Mutating a nanobody against a rice glycolipid transfer protein domain

The target is a glycolipid transfer protein domain-containing protein from Oryza: MAEVQVEVEVGGERRRPLAEYAAELEALSLSVRAAPPLRLKPLVQACHHALAFFDLLGAAFWKTEYAERLVALERAAEAMDNAEELVDRDVATGRVRATGTHSNNLVRVKRGIELKRALFQLMLAQLQMQKQQRVVSFDGSWPPSTRPMQKYINAANGLISYIDELFASRGLTTDF

The starting nanobody, numbered sequentially along its chain, is: EVQLVESGGGLVQAGGSLRLSCVASGIDVSLYAIAWYRQPPGNERDWVATIARDRLYYADSVKGRFTVSRDNAKNTLYLQMNSLEPEDTATYYCWDQNDNIWGQGTLVTVSS

The two are predicted to dock like this:
């Protein structure tokens, strides 16, 4: 029986099932809730692993810019351990909103997470409508495909909220 | 529209003190990050200090001598400058980071 989970190839690399990406983001979200602040290297790694979702979800147009922002954050992560340190340095000198700054890049990465969350929310809504209109399968392999999408959405909510509060607690919006 | 108006500049002897004010309208200074900058004669603007909600940030050159504070009821920021040196001579500006709005500045001259 076919699983709804997808494996996606990016840059010639084989991608992991959706459940693995969801678990990685969930671990990050739980980690930051349990022990702030958000660490940059795990964030960048999780987002790099999830680049393939832009292709899968029909948002490939955004992929190149997003990947460039991740490379910039990866370089920042060599000098700074966590997102609070990163934002505080830019806040101090008024560089948060300027193009190319680390804080600007962090906001753009957050928007990539928001996009993936929104696309999974739409996919879940479509699947739920189809399920309400159809007989449930009896083959016993009712896929847990909605579970990985819901797990990803929940984890994304936690990370997005954390990042928004990180900026808001410093008197800054993320609408740039 | 956000507007920032600095005042309190003037002539002061080295070792003296001044307090600058930045009166804001169109923005709640208790919620948004506002910075103090200064522009020495013939030079570019240099960052001095930032107040961002409950966080205070200072340039190394002013740490221990300058203090930023806020009066929320008057929607006003202050820069208390102590132990002034001739190198502190500059036009001082406040700056709203989110909206990229500058005040017109207030001149501080520190004489030897």
């Amino acid at each position: 029986m076919a699983e709804v989970q997808v494996e996606v190839e990016v840059g010639g690399e084989r991608r992991r099932p959706l459940a693995e990406y969801a678990a990685e983001l969930e671990a990050l979200s739980l980690s930051v809730r349990a022990a702030p602040p958000l660490r940059l290297k795990p964030l960048v790694q999780a987002c790099h692993h999830a680049l393939a979702f832009f292709d899968l979800l029909g948002a490939a147009f955004w992929k190149t810019e997003y990947a460039e922002r991740l490379v910039a954050l990866e370089r920042a992560a060599e000098a700074m351990d966590n997102a609070e340190e990163l934002v505080d340095r830019d806040v101090a000198t008024g560089r948060v909103r300027a193009t190319g700054t680390h804080s600007n890049n962090l906001v753009r990465v957050k928007r990539g997470i928001e996009l993936k969350r929104a696309l999974f929310q739409l996919m879940l809504a479509q699947l739920q409508m189809q399920k309400q209109q159809r007989v449930v399968s009896f083959d016993g392999s009712w896929p847990p495909s909605t579970r990985p999408m819901q797990k990803y959405i929940n984890a994304a909510n936690g990370l997005i909220s954390y990042i928004d509060e990180l900026f808001a607690s410093r008197g800054l919006t993320t609408d740039f | 529209e956000v507007q920032l108006v600095e005042s309190g500049g003037g002539l002061v002897q080295a070792g003296g003190s001044l307090r600058l004010s930045c009166v804001a309208s169109g923005i709640d200074v208790s919620l948004y990050a506002i910075a103090w900058y200064r522009q020495p004669p013939g030079n570019e603007r240099d960052w001095v200090a930032t107040i961002a909600r409950d966080r205070l940030y200072y340039a190394d050159s002013v740490k221990g001598r300058f203090t930023v504070s806020r009066d929320n009821a008057k929607n006003t920021l202050y820069l208390q400058m102590n132990s002034l040196e001739p190198e502190d001579t500059a036009t001082y500006y406040c700056w709203d980071q989110n909206d990229n709005i500058w005040g017109q500045g207030t001149l501080v001259t520190v004489s030897s």

Every structure and binding outcome here is computed, not measured.

What does Arg55Glu + Tyr57Leu do to the nanobody? Predicted affinity decreases sharply. In the parent, Tyr57 hydrogen-bonds to target Asp88 and rests against target Val91 and Ala92, while Arg55 lies beside the like-charged target Arg170. Glutamate might seem a better partner for that arginine, but the model cannot place this candidate reliably, so its contacts are unknown.

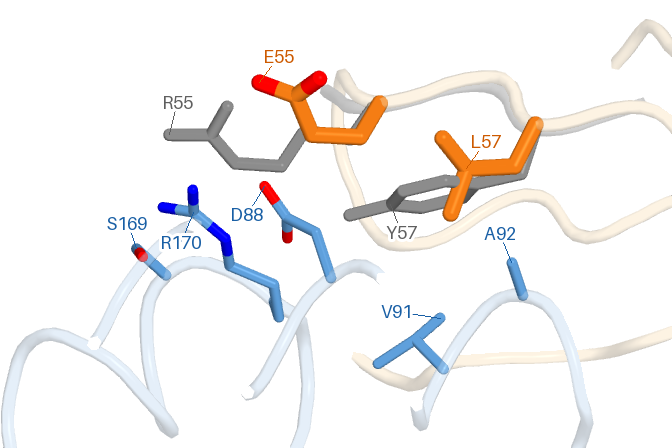
Arg55Glu + Tyr57Leu near target Asp88 and Arg170, with old side chains gray, new ones orange and target residues blue. These views use one predicted model apiece and draw its polar contacts as dashes; the text counts only contacts that most of the models share.

How does Leu31Phe + Arg55Leu + Tyr57Leu fare? It is a far poorer predicted binder, with no dependable placement. The parent's Leu31 only grazes target Gly171. Both candidates so far give up the ring and hydroxyl of Tyr57, a plausible cause, though both also replace Arg55.

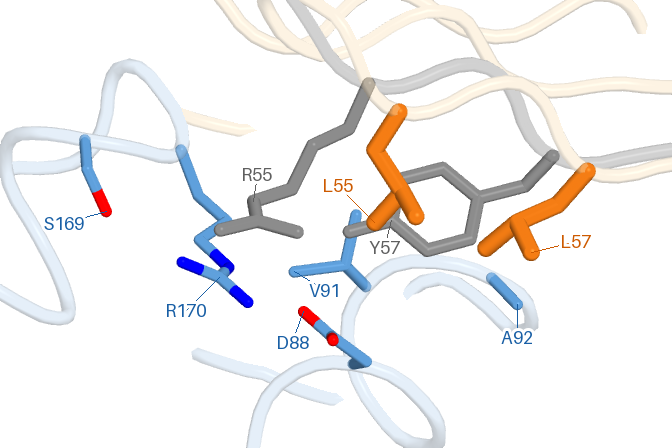
Arg55Leu + Tyr57Leu with target Asp88, Val91, Ala92 and Arg170.

What follows from Tyr32Asp + Ala52Asp? The pair is predicted to be very harmful. The parent's Ala52, in CDR2, sits against target Arg170, while Tyr32 hardly reaches the target. Aspartate could in principle attract that arginine but may not fit where alanine does. The new complex is too uncertain to tell.

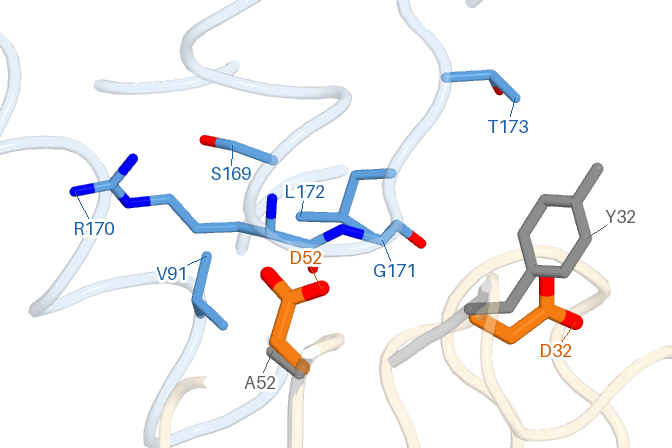
Tyr32Asp + Ala52Asp on the parent's pose, near target Arg170 and Gly171.

And Tyr32Gln + Ala52Tyr, at the same positions? Binding is much less likely, by the model, which finds no convincing arrangement. A bulky ring replacing Ala52's methyl group may crowd target Arg170.

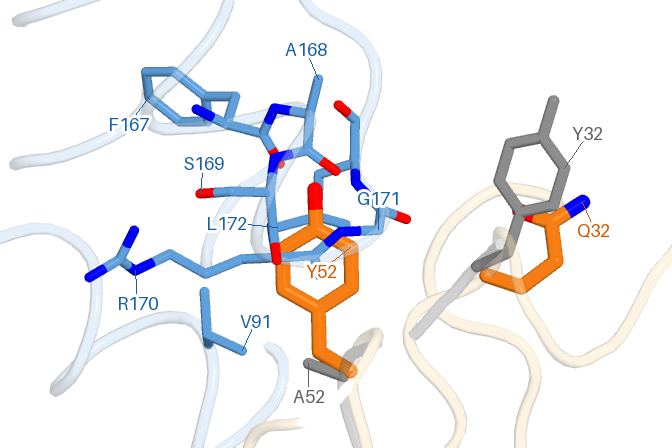
Tyr32Gln + Ala52Tyr on the parent's pose, near target Arg170 and Gly171.

What is the effect of Tyr32His + Asp99Asn + Asn100Glu? Predicted affinity increases, and this candidate becomes the parent. Asn100, in CDR3, has no lasting contact, whereas the longer, negative Glu100 lies against target Arg97 and forms a salt bridge with it. His32 only brushes the target, Asn99 has no steady partner, and the nanobody's Asn98 loses a hydrogen bond to that arginine. The salt bridge is the likeliest source of the gain, though it is not tested alone.

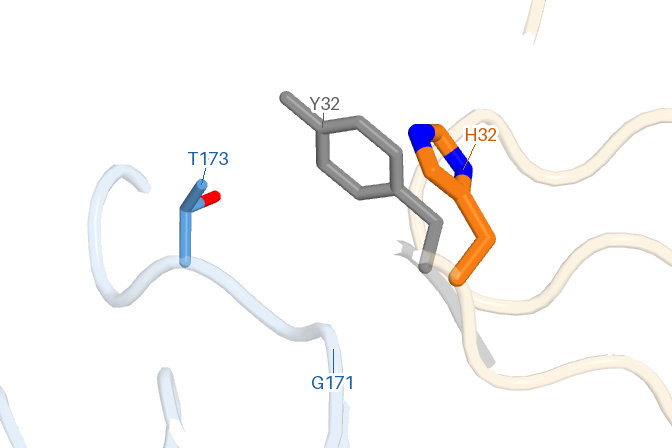
Tyr32His with target Gly171 and Thr173.

How does Asn98Arg + Glu100Asn compare with this new parent? It is a poorer predicted binder. The parent's Asn98 hydrogen-bonds to target Thr173 and leans on target Leu172, but Arg98 merely skims that loop. Restoring Asn100 also removes the salt bridge to target Arg97, so either loss could explain the decline.

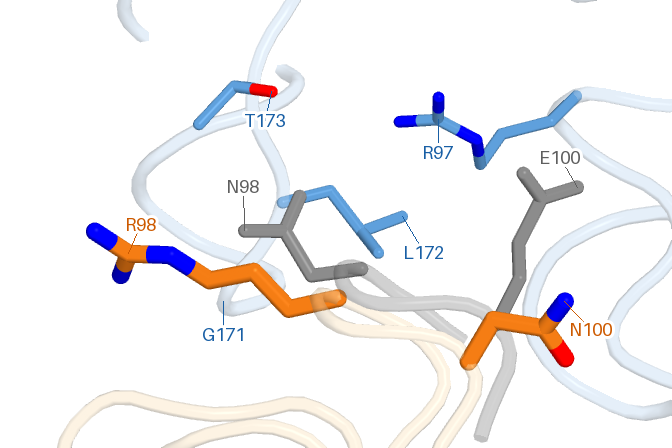
Asn98Arg + Glu100Asn with target Arg97, Leu172 and Thr173.

What happens with Ala52Glu + Tyr57Lys + Asn98Tyr? Predicted affinity decreases steeply, and the nanobody's position becomes uncertain. The mutations disturb the partners of target Arg170, Asp88 and Thr173 at once, so none can be singled out.

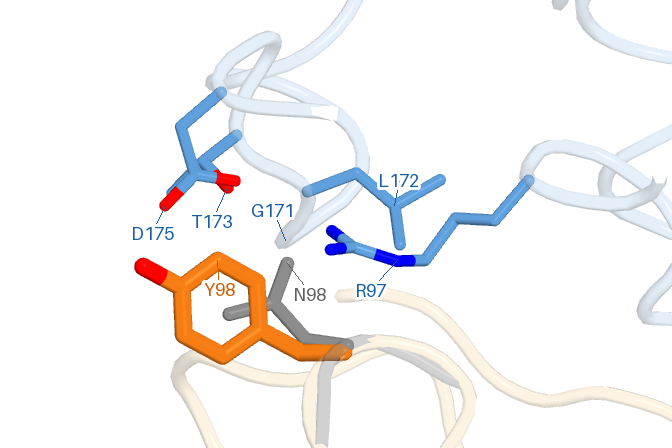
Asn98Tyr on the parent's pose, near target Arg97, Leu172 and Thr173.

Where does Leu31Tyr + Thr50Lys + Tyr57Phe lead? It gives a much poorer predicted binder, without a trustworthy complex. The parent's Thr50 touches target Ala92 and hydrogen-bonds to its backbone. A long, charged lysine may not fit there, and Phe57 lacks the hydroxyl that bonds to target Asp88.

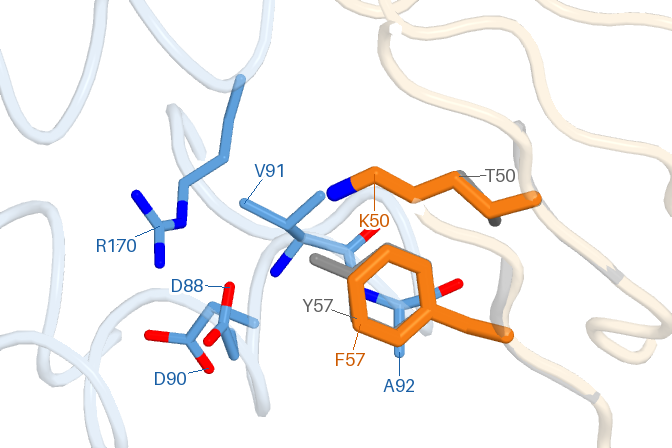
Thr50Lys + Tyr57Phe on the parent's pose, near target Asp88 and Ala92.

What about Leu31Ala + Thr50Ile + Tyr57Arg? This set is predicted to be very harmful, and no clear binding mode emerges. Arginine could pair with target Asp88, but it may be a weak substitute for a flat ring against target Val91 and Ala92. Ile50 also adds bulk and removes a hydroxyl beside that helix.

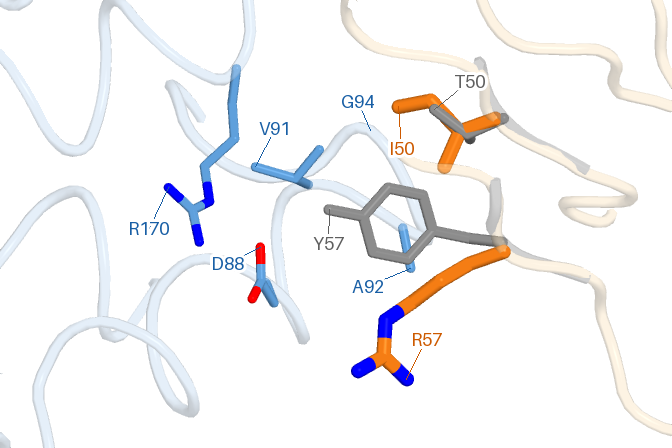
Thr50Ile + Tyr57Arg on the parent's pose, near target Asp88, Val91 and Ala92.

How does the model judge Arg55Trp + Tyr57His + Gln97Leu? It finds binding far less likely and cannot settle the complex. In this parent, Arg55 forms a salt bridge with target Asp88, Tyr57 hydrogen-bonds to the same residue, and Gln97 bonds to the backbone of target Val91. Tryptophan lacks the charge and leucine the amide, so lost polar contacts may be responsible.

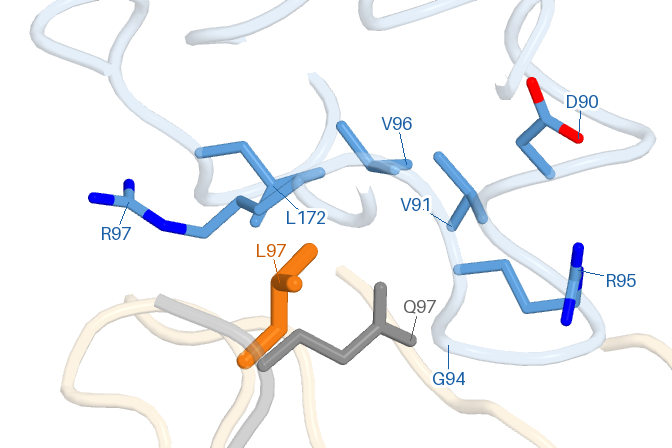
Gln97Leu on the parent's pose, near target Val91 and Gly94.

What does Arg53Thr + Tyr57Val do? Predicted affinity decreases greatly. The parent's Arg53 lies along target Ser169, Arg170 and Gly171 and hydrogen-bonds to the backbone of target Ala168. Both replacements are probably too short to preserve the old contacts, though no reliable structure confirms this.

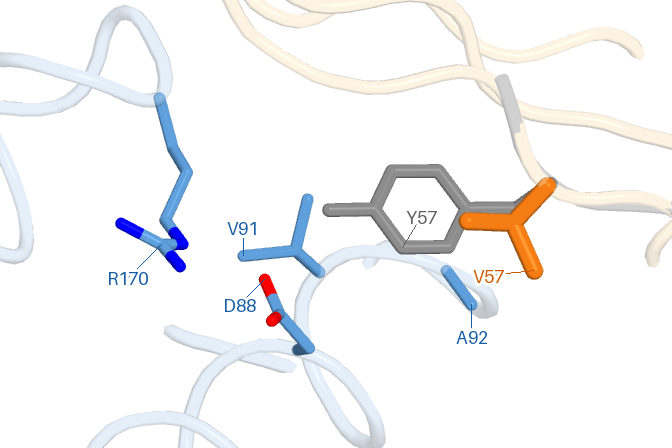
Tyr57Val on the parent's pose, near target Asp88, Val91 and Ala92.

What comes of Thr50Val + Tyr57Phe? The candidate is a far poorer predicted binder. Both new side chains still nestle against target Val91 and Ala92, but without hydroxyls they lose the hydrogen bonds to target Asp88 and the target's Ala92 backbone. Since their shapes change little, this suggests that nonpolar contact alone is not enough at this helix.

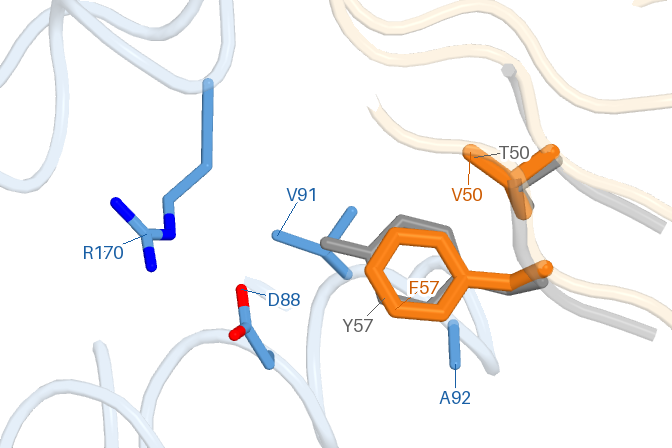
Thr50Val + Tyr57Phe with target Asp88, Val91 and Ala92.

How does Gln97Met + Asn98Arg + Glu100Asn perform? It is predicted to be very harmful. Met97 touches target Val91, Gly94 and Val96 but gives up glutamine's hydrogen bond. Arg98 loses asparagine's bonds to target Thr173, Asn100 meets target Arg97 without a salt bridge, and the nanobody's Thr50 shifts its hydrogen bond from target Ala92 to Val91. The added contacts apparently do not repay the polar losses.

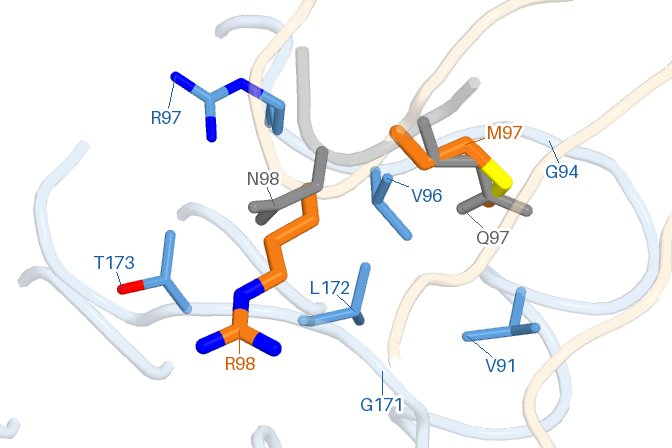
Gln97Met + Asn98Arg with target Val91, Val96, Arg97 and Leu172.

What results from Trp95Phe + Asn98Arg? It is a better predicted binder and becomes the parent. Arg98 lies against target Gly171 and Leu172, and its backbone hydrogen-bonds to target Arg97. The smaller Phe95 gives up tryptophan's contact with target Gly94, and the nanobody's Thr50 lets go of target Ala92. Arg98 makes the same contacts in the previous candidate, so they do not explain the gain alone. Keeping Gln97 and Glu100, or shrinking the ring at 95, may matter.

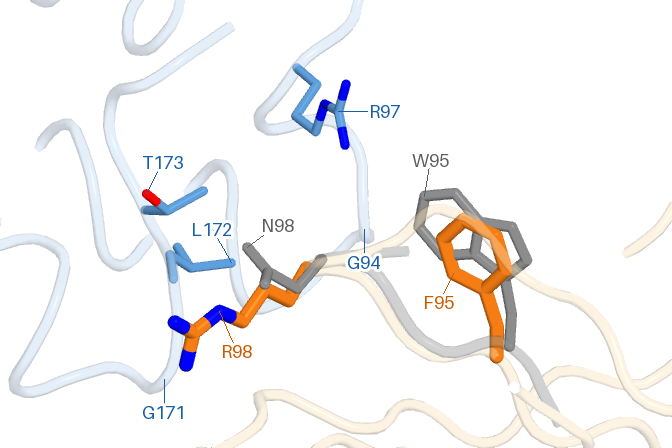
Trp95Phe + Asn98Arg with target Gly94, Arg97, Gly171 and Leu172.

What does Gln97Ser + Asn99Ala + Glu100Phe do to this parent? Predicted affinity decreases sharply, leaving the interface unresolved. Serine is probably too short to copy Gln97's bond to target Val91, and phenylalanine removes the negative charge beside target Arg97. The parent's Asn99 has only a glancing contact to lose.

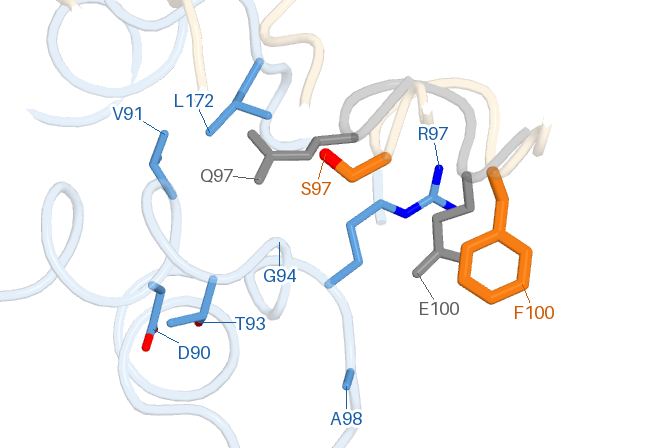
Gln97Ser + Glu100Phe on the parent's pose, near target Val91 and Arg97.

How about Ala33Arg + Tyr57Asp + Glu100Thr? This candidate is much less likely to bind, by the model, and lacks a credible placement. The parent's Ala33, in CDR1, bonds backbone to backbone with target Gly171 and touches target Leu172. Arginine may obstruct so close an approach, while Asp57 could repel target Asp88 and Thr100 offers target Arg97 no opposite charge.

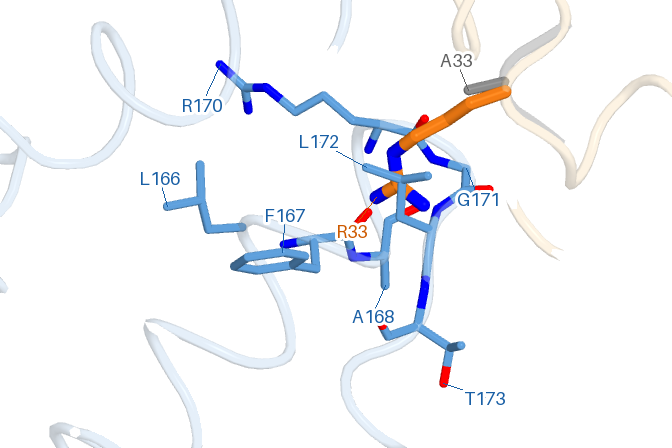
Ala33Arg on the parent's pose, near target Gly171 and Leu172.

What is the outcome of Thr50Arg + Tyr57His? The pair is predicted to be very harmful, with no firm picture of the complex. The parent's compact Thr50 rests against target Val91, where arginine may be too large, and histidine may not reach target Asp88 as tyrosine does.

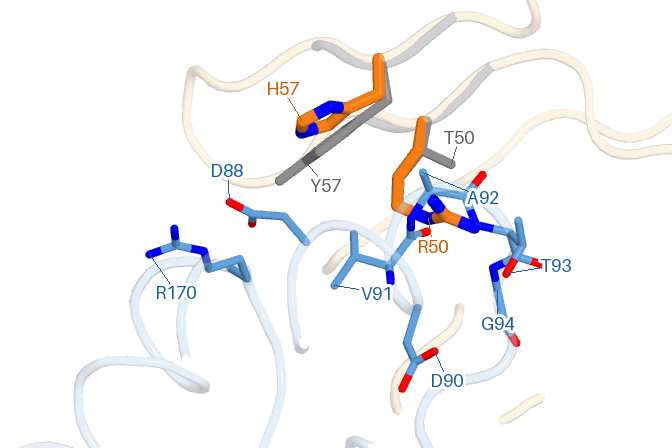
Thr50Arg + Tyr57His on the parent's pose, near target Asp88, Val91 and Ala92.

The best design carries Tyr32His + Trp95Phe + Asn98Arg + Asp99Asn + Asn100Glu. It is a far better predicted binder than the starting nanobody, with an interface modelled at moderate confidence. Its sequence is: EVQLVESGGGLVQAGGSLRLSCVASGIDVSLHAIAWYRQPPGNERDWVATIARDRLYYADSVKGRFTVSRDNAKNTLYLQMNSLEPEDTATYYCFDQRNEIWGQGTLVTVSS

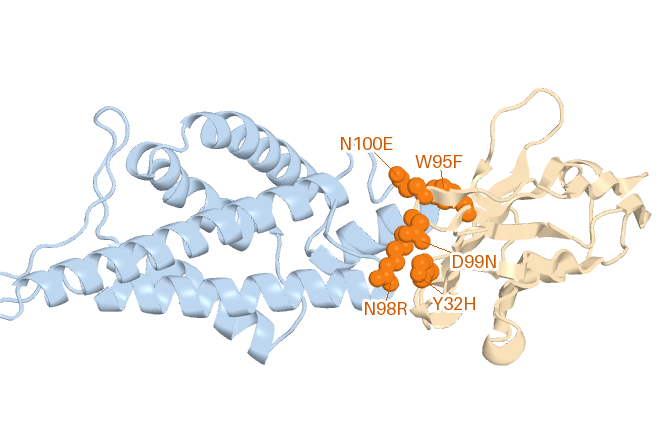
The whole final complex, with the target pale blue, the nanobody pale orange and mutated side chains as orange spheres.

Against the target helix bearing Asp88, Val91 and Ala92, the predictions favor a nanobody that combines close fit with hydrogen bonds: the ring and hydroxyl of Tyr57, the amide of Gln97, a compact Thr50 and the unchanged Trp47. Against the target stretch from Ala168 to Leu172, they favor small side chains at nanobody positions 33 and 52 and a long Arg53. Near target Arg97 they favor an acidic Glu100 on the nanobody, with Arg98 when Phe95 accompanies it.

The predictions argue against replacing the nanobody's Tyr57 or Gln97, putting bulk or charge at positions 33, 50 or 52, and removing the acid at 100. They also give no support for replacing Arg55, despite its like-charged neighbour on the target. Every candidate combines mutations, so each preference remains an inference.